# Reading a nanobody interface with Gar1, step by step

The target was Gar1, a component of the H/ACA RNA-protein complex, from Methanococcales.

Target sequence: MEKIELLHETPKGKLIGLGKNQIPIGSMVGITENKKFLRIGIIYDIFGPITRPYVKIIPDDSAKAEIALKNKYLIIKPKNNSKKSYRNKKARKN

Starting nanobody, numbered sequentially along the chain: QVQLVESGGGLVQAEGSLRLSCLVSGDVPSFLLVGWYRQAPGKQREFVARIIWDDRTKYADSVRGRFTISKDNSKKTLYLQMGSLQPEDTAVYYCRLDGSGAYWGQGTQVTVSS

Here is the predicted structure of the unmutated complex.
């Protein structure tokens, strides 16, 4: 699995990381523990060198951002099916 | 086909205690991040507490020191021990499990009388 190394959180609550290769905007990122996946957020923007891109991530909420920063690494779950997207059953978050 | 079922709610006097349980059943996709939220009448749903896979916890400021979250991984059960309850804690309490998406229970009513 391709990994993103997190560097810091922006004042607006986005996460900034370093990727290894260009990654599709909208890709889901998360943490895997014991072969189970926890979604943290999505890739919002990519900039900088093609071989070492900076990645801006919108976390699902501030709690997940905190978890991600402590974990330091996120894995990328690329879109494998254009008809398959993140399923969201939750009500509106505060 | 994951189901989250809360129990343990009810009516309690101020300064009282309640213990909520949330049983997660079915083909459980993840037990990495589980938590409690609540919604009082006319208000937005708000965060209460969460616990992650290595047992690290976080609490809303309004409940810190009074509420304790815990889990039993083998039973796929999440708990919320609520102490020193106040009328402001009156709400429907929901458990939540996060995986690739989010799953919510139907909620359990907690009513704290003064």
């Amino acid at each position: 699995m391709e990994k993103i190394e997190l560097l810091h959180e922006t004042p607006k609550g986005k996460l900034i990381g370093l990727g290894k290769n260009q990654i599709p905007i909208g890709s889901m990122v998360g943490i895997t523990e014991n072969k189970k996946f926890l979604r943290i957020g999505i890739i919002y923007d990519i900039f900088g060198p093609i071989t070492r891109p900076y990645v801006k991530i919108i976390p699902d909420d501030s709690a997940k951002a905190e978890i991600a920063l402590k974990n330091k690494y996120l894995i990328i779950k690329p879109k494998n099916n254009s008809k398959k997207s993140y399923r969201n059953k939750k009500a509106r978050k505060n | 086909q994951v189901q989250l079922v809360e129990s343990g709610g009810g009516l309690v006097q101020a300064e009282g205690s309640l213990r909520l349980s949330c049983l997660v059943s079915g083909d459980v996709p993840s037990f990495l991040l589980v938590g409690w939220y609540r919604q009082a009448p006319g208000k937005q749903r708000e965060f209460v507490a969460r616990i992650i896979w290595d047992d690290r916890t976080k609490y809303a400021d309004s409940v810190r020191g009074r509420f304790t979250i815990s889990k039993d991984n083998s039973k796929k059960t999440l708990y919320l021990q609520m102490g020193s309850l106040q009328p402001e804690d009156t709400a429907v309490y929901y458990c939540r499990l996060d995986g690739s998406g989010a799953y919510w229970g139907q909620g359990t009513q907690v009513t704290v009388s003064s």

Every structure and every shift in binding you will meet here came from computation, not from measurement.

## 1. G99R + S100V

We began in the binder's CDR3, where Gly99 made a backbone-to-backbone hydrogen bond with target Arg39, and Ser100 hydrogen-bonded to target Lys77.

Computed binding was much weaker, and the starting design remained the parent. No reliable pose emerged, but a bulky, positive arginine may have been unwelcome beside the target's Arg39.

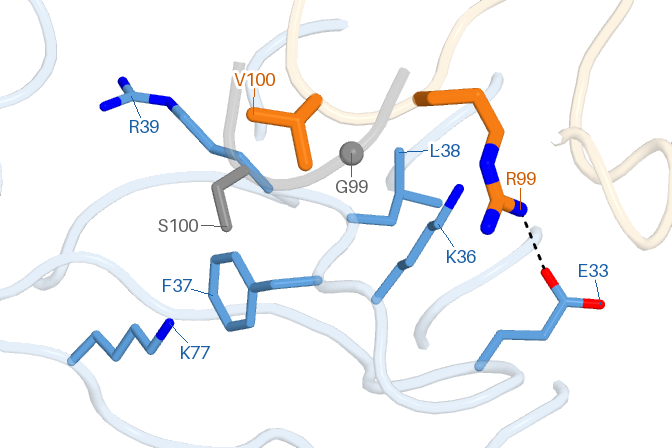
G99R + S100V near target Arg39 and Lys77, with old side chains gray, new ones orange and target residues blue. Throughout, dashed lines are the polar contacts of just the one model drawn; the description keeps to bonds found in a majority of the models.

## 2. L33V + W53K

Binder Leu33, in CDR1, lay against target Leu38, Lys64 and Ile67. Binder Trp53, in CDR2, covered target Ile31, Glu33 and Ile67.

Predicted affinity turned out lower, and we kept the parent. The placement was uncertain, though both changes plausibly removed nonpolar surface from a patch spanning the target's strands and helix.

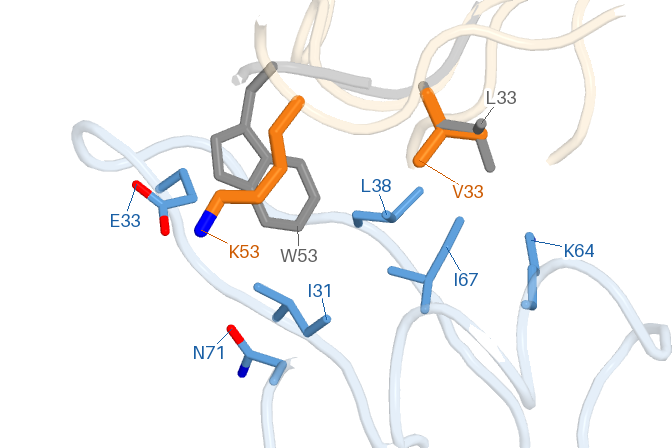
L33V + W53K laid onto the parent's pose, near target Ile31, Leu38 and Ile67.

## 3. L32V + I52D

In CDR1, binder Leu32 nestled among the target's strand residues Glu33, Lys36, Phe37 and Leu38. In CDR2, Ile52 touched Ile67 of the target's helix.

This pair was predicted to make the nanobody bind far worse, and was dropped. With no trustworthy pose, we can only infer why: valine has less reach than leucine, and aspartate is a poor partner for isoleucine.

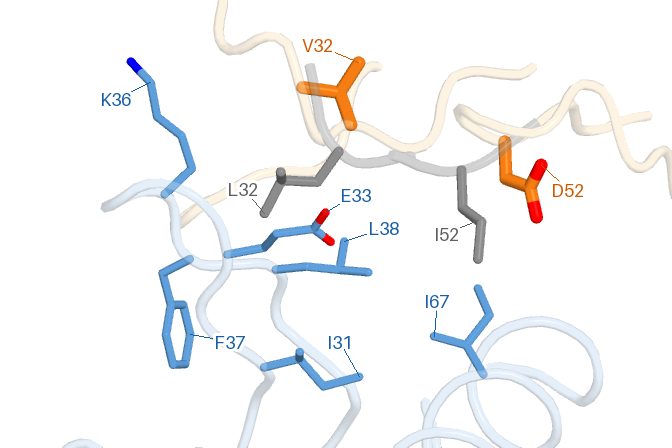
L32V + I52D beside target Phe37, Leu38 and Ile67.

## 4. W53L + G99L

Here leucine replaced both the binder's Trp53, over target Ile31, Glu33 and Ile67, and its Gly99, backbone-bonded to target Arg39.

The mutant's modelled binding was greatly diminished, so the parent stayed. The complex was too uncertain to read. Leucine may have been too small for the first site, too large for the second, or both.

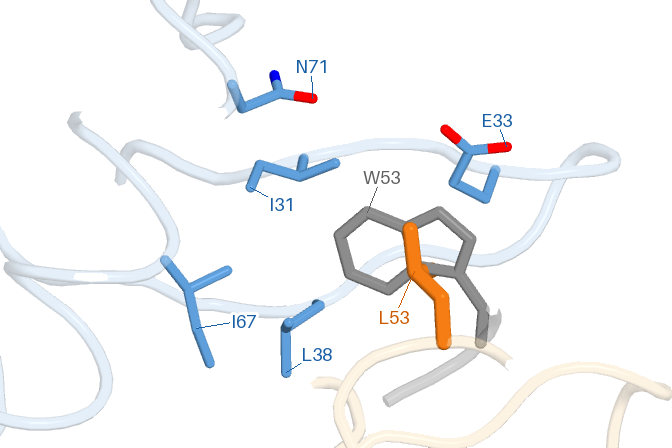
W53L laid onto the parent's pose, near target Ile31, Glu33 and Ile67.

## 5. S30D + D98Q

Binder Ser30, in CDR1, only grazed target Lys36. Binder Asp98, in CDR3, rested against target Lys64 and formed a salt bridge with it.

The calculation gave much weaker binding and no dependable pose, and we discarded the pair. Neutral glutamine cannot make that salt bridge, and an acid near the target's Lys36 apparently offered no rescue.

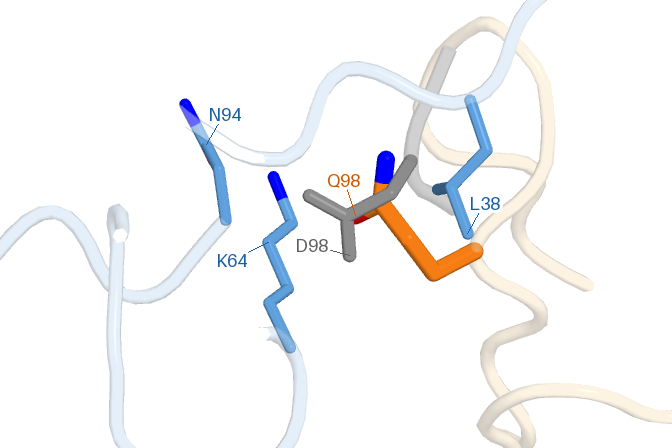
D98Q with target Leu38 and Lys64.

## 6. L32V + I52F

We returned to binder Leu32, on the target's strands around Phe37 and Leu38, and Ile52, against target Ile67.

Affinity came out far lower in the prediction, leaving the parent in place. Again the pose was unresolved. Keeping position 52 nonpolar did not save the design, so either the shared valine was costly or that site also demanded a particular shape.

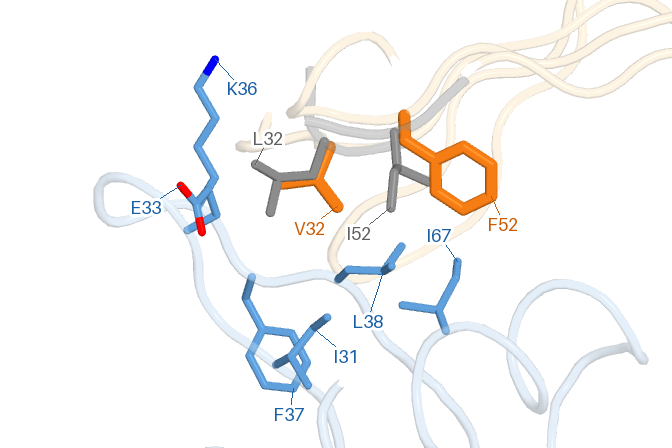
L32V + I52F beside target Phe37, Leu38 and Ile67.

## 7. K58H + R96W

Binder Lys58, in CDR2, formed a salt bridge with target Glu66. Binder Arg96, in CDR3, sat close to another positive charge, target Lys64.

These changes were expected to make the nanobody bind much worse, and were set aside. No convincing pose was found. Any relief from repulsion may have been outweighed by tryptophan's bulk, or by mostly neutral histidine giving up the salt bridge.

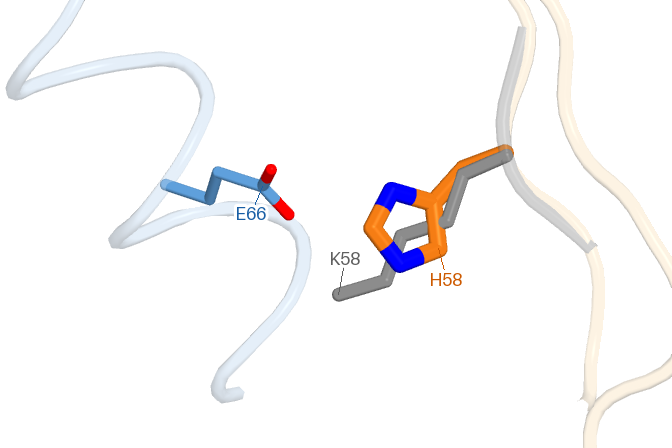
K58H laid onto the parent's pose, opposite target Glu66.

## 8. W53Y + R96Y

Now tyrosine replaced binder Trp53, which covered target Ile31, Glu33 and Ile67, and binder Arg96, the neighbor of target Lys64.

Predicted binding was sharply diminished, and the parent stood. Without a credible pose, we could not divide the blame. Notice, though, that removing the like-charge pairing had twice failed to deliver a gain.

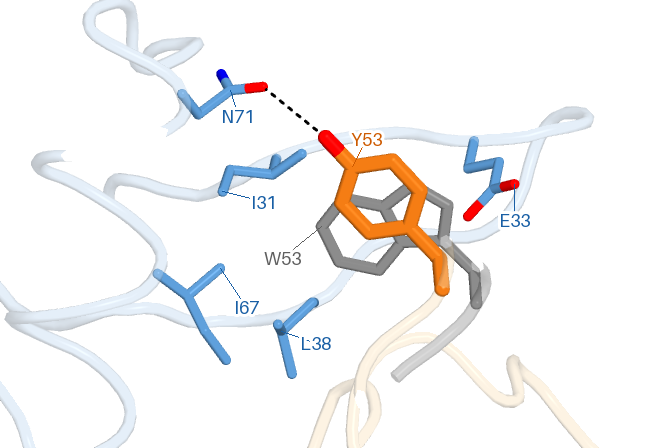
W53Y near target Ile31, Glu33 and Ile67.

## 9. R50W + R56S

Both of these binder arginines lay in CDR2. Arg50 leaned on target Ile67, while Arg56 just brushed target Lys70.

Computed binding was tighter, and this design became the parent. Trp50 lay against target Ala63 and Ile67, and Ser56 still only skimmed Lys70. Nearby, binder Asp54 gained a salt bridge with target Lys70, and binder Lys58 settled against target Glu66.

A broad ring probably suited the helix's nonpolar face, and shedding positive charge may have eased the approach to its lysines. We cannot credit either change alone.

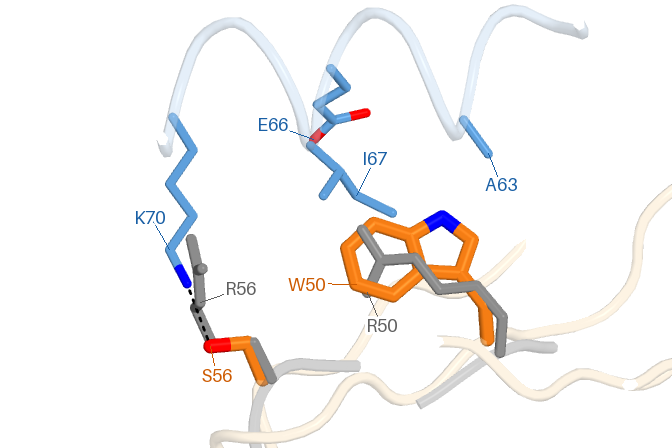
R50W + R56S along target Ala63, Glu66, Ile67 and Lys70.

## 10. S30Q + L33W

In the new parent, binder Ser30 rested on target Lys36, and Leu33 still reached target Leu38, Lys64 and Ile67.

Modelled affinity turned out far lower, so the pair went no further. The pose was unreliable, but tryptophan may have overfilled a space that fitted leucine.

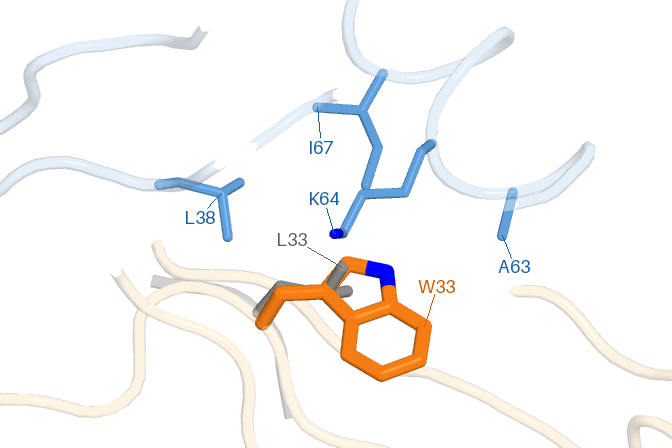
L33W among target Leu38, Lys64 and Ile67.

## 11. L32P + L33P

This step put proline in place of both CDR1 leucines, which together stretched from the target's Glu33 and Phe37 across Leu38 to Ile67.

The prediction had the nanobody binding far worse, with no settled pose, and we kept the parent. Consecutive prolines restrict the backbone and remove its amide hydrogens, so they probably distorted the loop as well as reducing its reach.

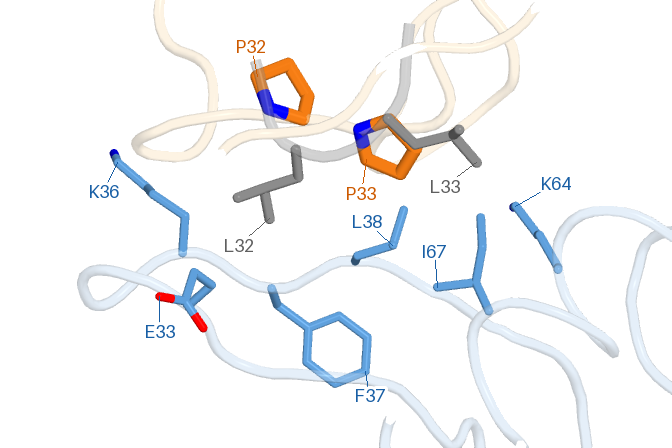
L32P + L33P laid onto the parent's pose, near target Phe37, Leu38 and Ile67.

## 12. D98R + S100E

Back in CDR3, binder Asp98 held its salt bridge with target Lys64, and Ser100 its hydrogen bond to target Lys77.

This mutant's computed binding was severely diminished, and it was dropped. Its placement was doubtful, but reversing the charge at 98 would turn attraction into repulsion. Together with step 5, that suggested a need for an acid there.

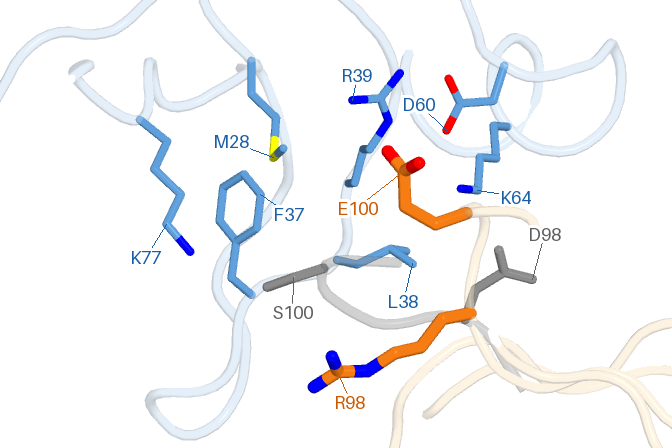
D98R + S100E laid onto the parent's pose, near target Lys64 and Lys77.

## 13. G99A + S100I

Here again were binder Gly99, paired with the backbone of target Arg39, and Ser100, hydrogen-bonded to target Lys77.

The calculation gave tighter binding, and we carried both changes into a new parent. Ala99 kept the backbone bond, while Ile100 traded the polar contact for packing against target Met28 and Phe37.

That nonpolar contact plausibly helped, and alanine seemed small enough to fit where arginine and leucine may not have. Valine at 100 had come paired with Arg99 in step 1, which could have masked any benefit.

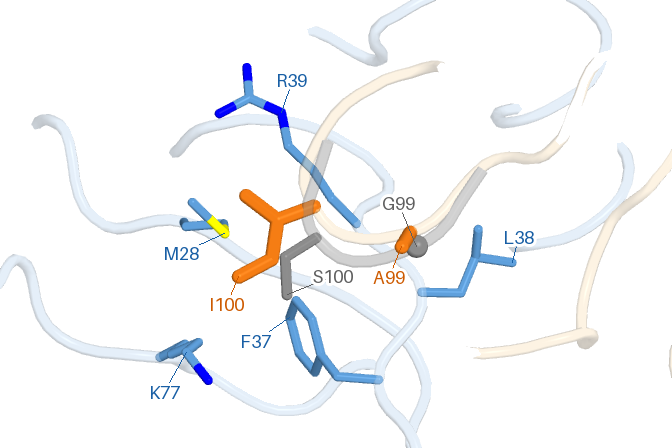
G99A + S100I with target Met28, Phe37, Arg39 and Lys77.

## 14. V28F + W53F

Binder Val28, in CDR1, had no lasting contact with the target. Binder Trp53 still spanned target Ile31, Glu33 and Ile67.

Predicted affinity was far lower, and the parent stayed. Phe28 found no steady partner either. Phe53 kept target Ile31 and Glu33 but lost Ile67, although binder Trp50 picked up target Ala63. The smaller ring apparently could not bridge strand and helix.

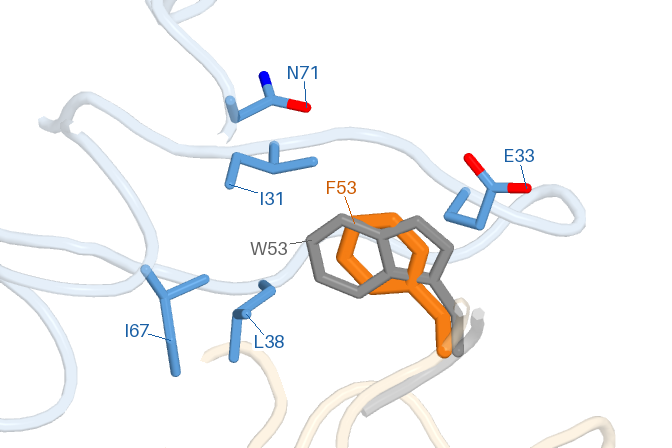
W53F near target Ile31, Glu33 and Ile67.

## 15. L33R + S56A

Binder Leu33 sat against target Leu38, Lys64 and Ile67, and in this parent Ser56 hydrogen-bonded to target Lys70.

The pair was modelled to make the nanobody bind much worse, and was rejected. No firm pose emerged. Arginine would bring positive charge into a largely nonpolar site beside the target's Lys64, and alanine lacks serine's hydroxyl, so either could have hurt.

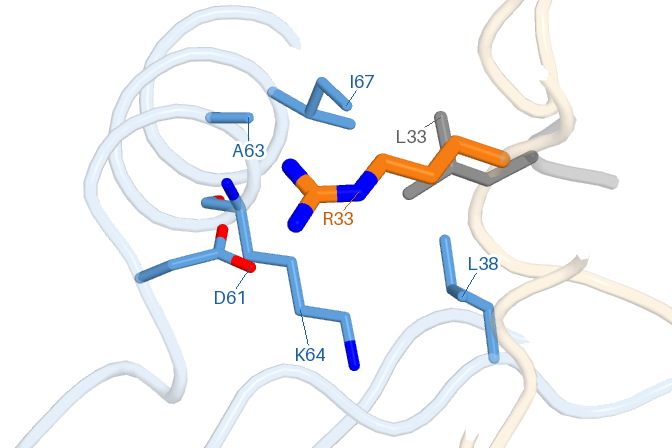
L33R laid onto the parent's pose, near target Leu38, Lys64 and Ile67.

## 16. V28F + S30G

In CDR1, binder Val28 made no consistent target contact, while Ser30 lay against target Lys36.

The mutant's predicted binding was enhanced, and it became the parent. Phe28 just grazed target Lys36, and Gly30 held no steady contact. Those contacts do not explain the gain, though glycine may have let the loop relax. Phenylalanine's presence here also pointed toward W53F as the trouble in step 14.

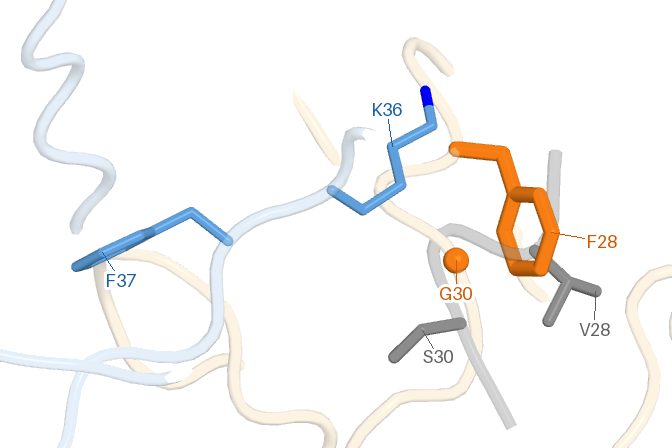
V28F + S30G near target Lys36 and Phe37.

## 17. F31L + W53F

Binder Phe31, in CDR1, had no persistent contact with the target, whereas Trp53 touched target Ile31, Glu33 and Ile67.

Computed binding was much weaker, and we retained the parent. Binder Leu31 made no steady contact, and Phe53 again lost target Ile67. That repetition strengthened the case for tryptophan, although position 53 was never changed alone.

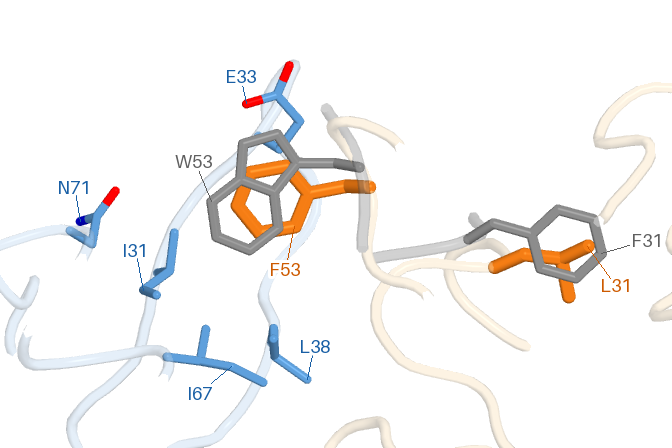
F31L + W53F with target Ile31, Glu33 and Ile67.

## What the predictions favored

The best design came from step 16 and carried V28F + S30G + R50W + R56S + G99A + S100I. It had a confidently modelled interface and was predicted to bind far better than the starting nanobody.

Final sequence: QVQLVESGGGLVQAEGSLRLSCLVSGDFPGFLLVGWYRQAPGKQREFVAWIIWDDSTKYADSVRGRFTISKDNSKKTLYLQMGSLQPEDTAVYYCRLDAIGAYWGQGTQVTVSS

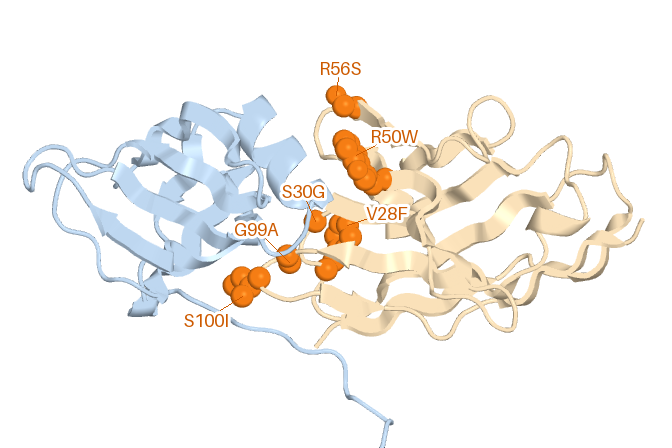
The whole final complex, with the target pale blue, the binder pale orange and side chains that differ from the start as orange spheres.

So what did Gar1 want? The predictions favored a well-fitted nonpolar core. Binder Leu32 and Leu33 covered the region around target Leu38, while Trp50, Ile52 and Trp53 gathered on target Ile67, with Trp53 also reaching target Ile31. In CDR3, they favored a small residue at 99, preserving the backbone bond to target Arg39, and isoleucine at 100 against target Met28.

Around that core, they favored complementary polar partners: binder Asp98 for target Lys64, Lys58 for target Glu66, and Asp54 and Ser56 for target Lys70. Binder Arg96 also formed a salt bridge with target Asp61 in the final model, despite its nearness to Lys64. Phe28 and Gly30 were favored together, for unclear reasons.

Since changes always came in pairs, the warnings are inferences. The predictions argued against resizing or charging the CDR1 leucines, putting prolines in their place, shrinking Trp53, crowding position 99, and giving up the charges that faced the target's helix.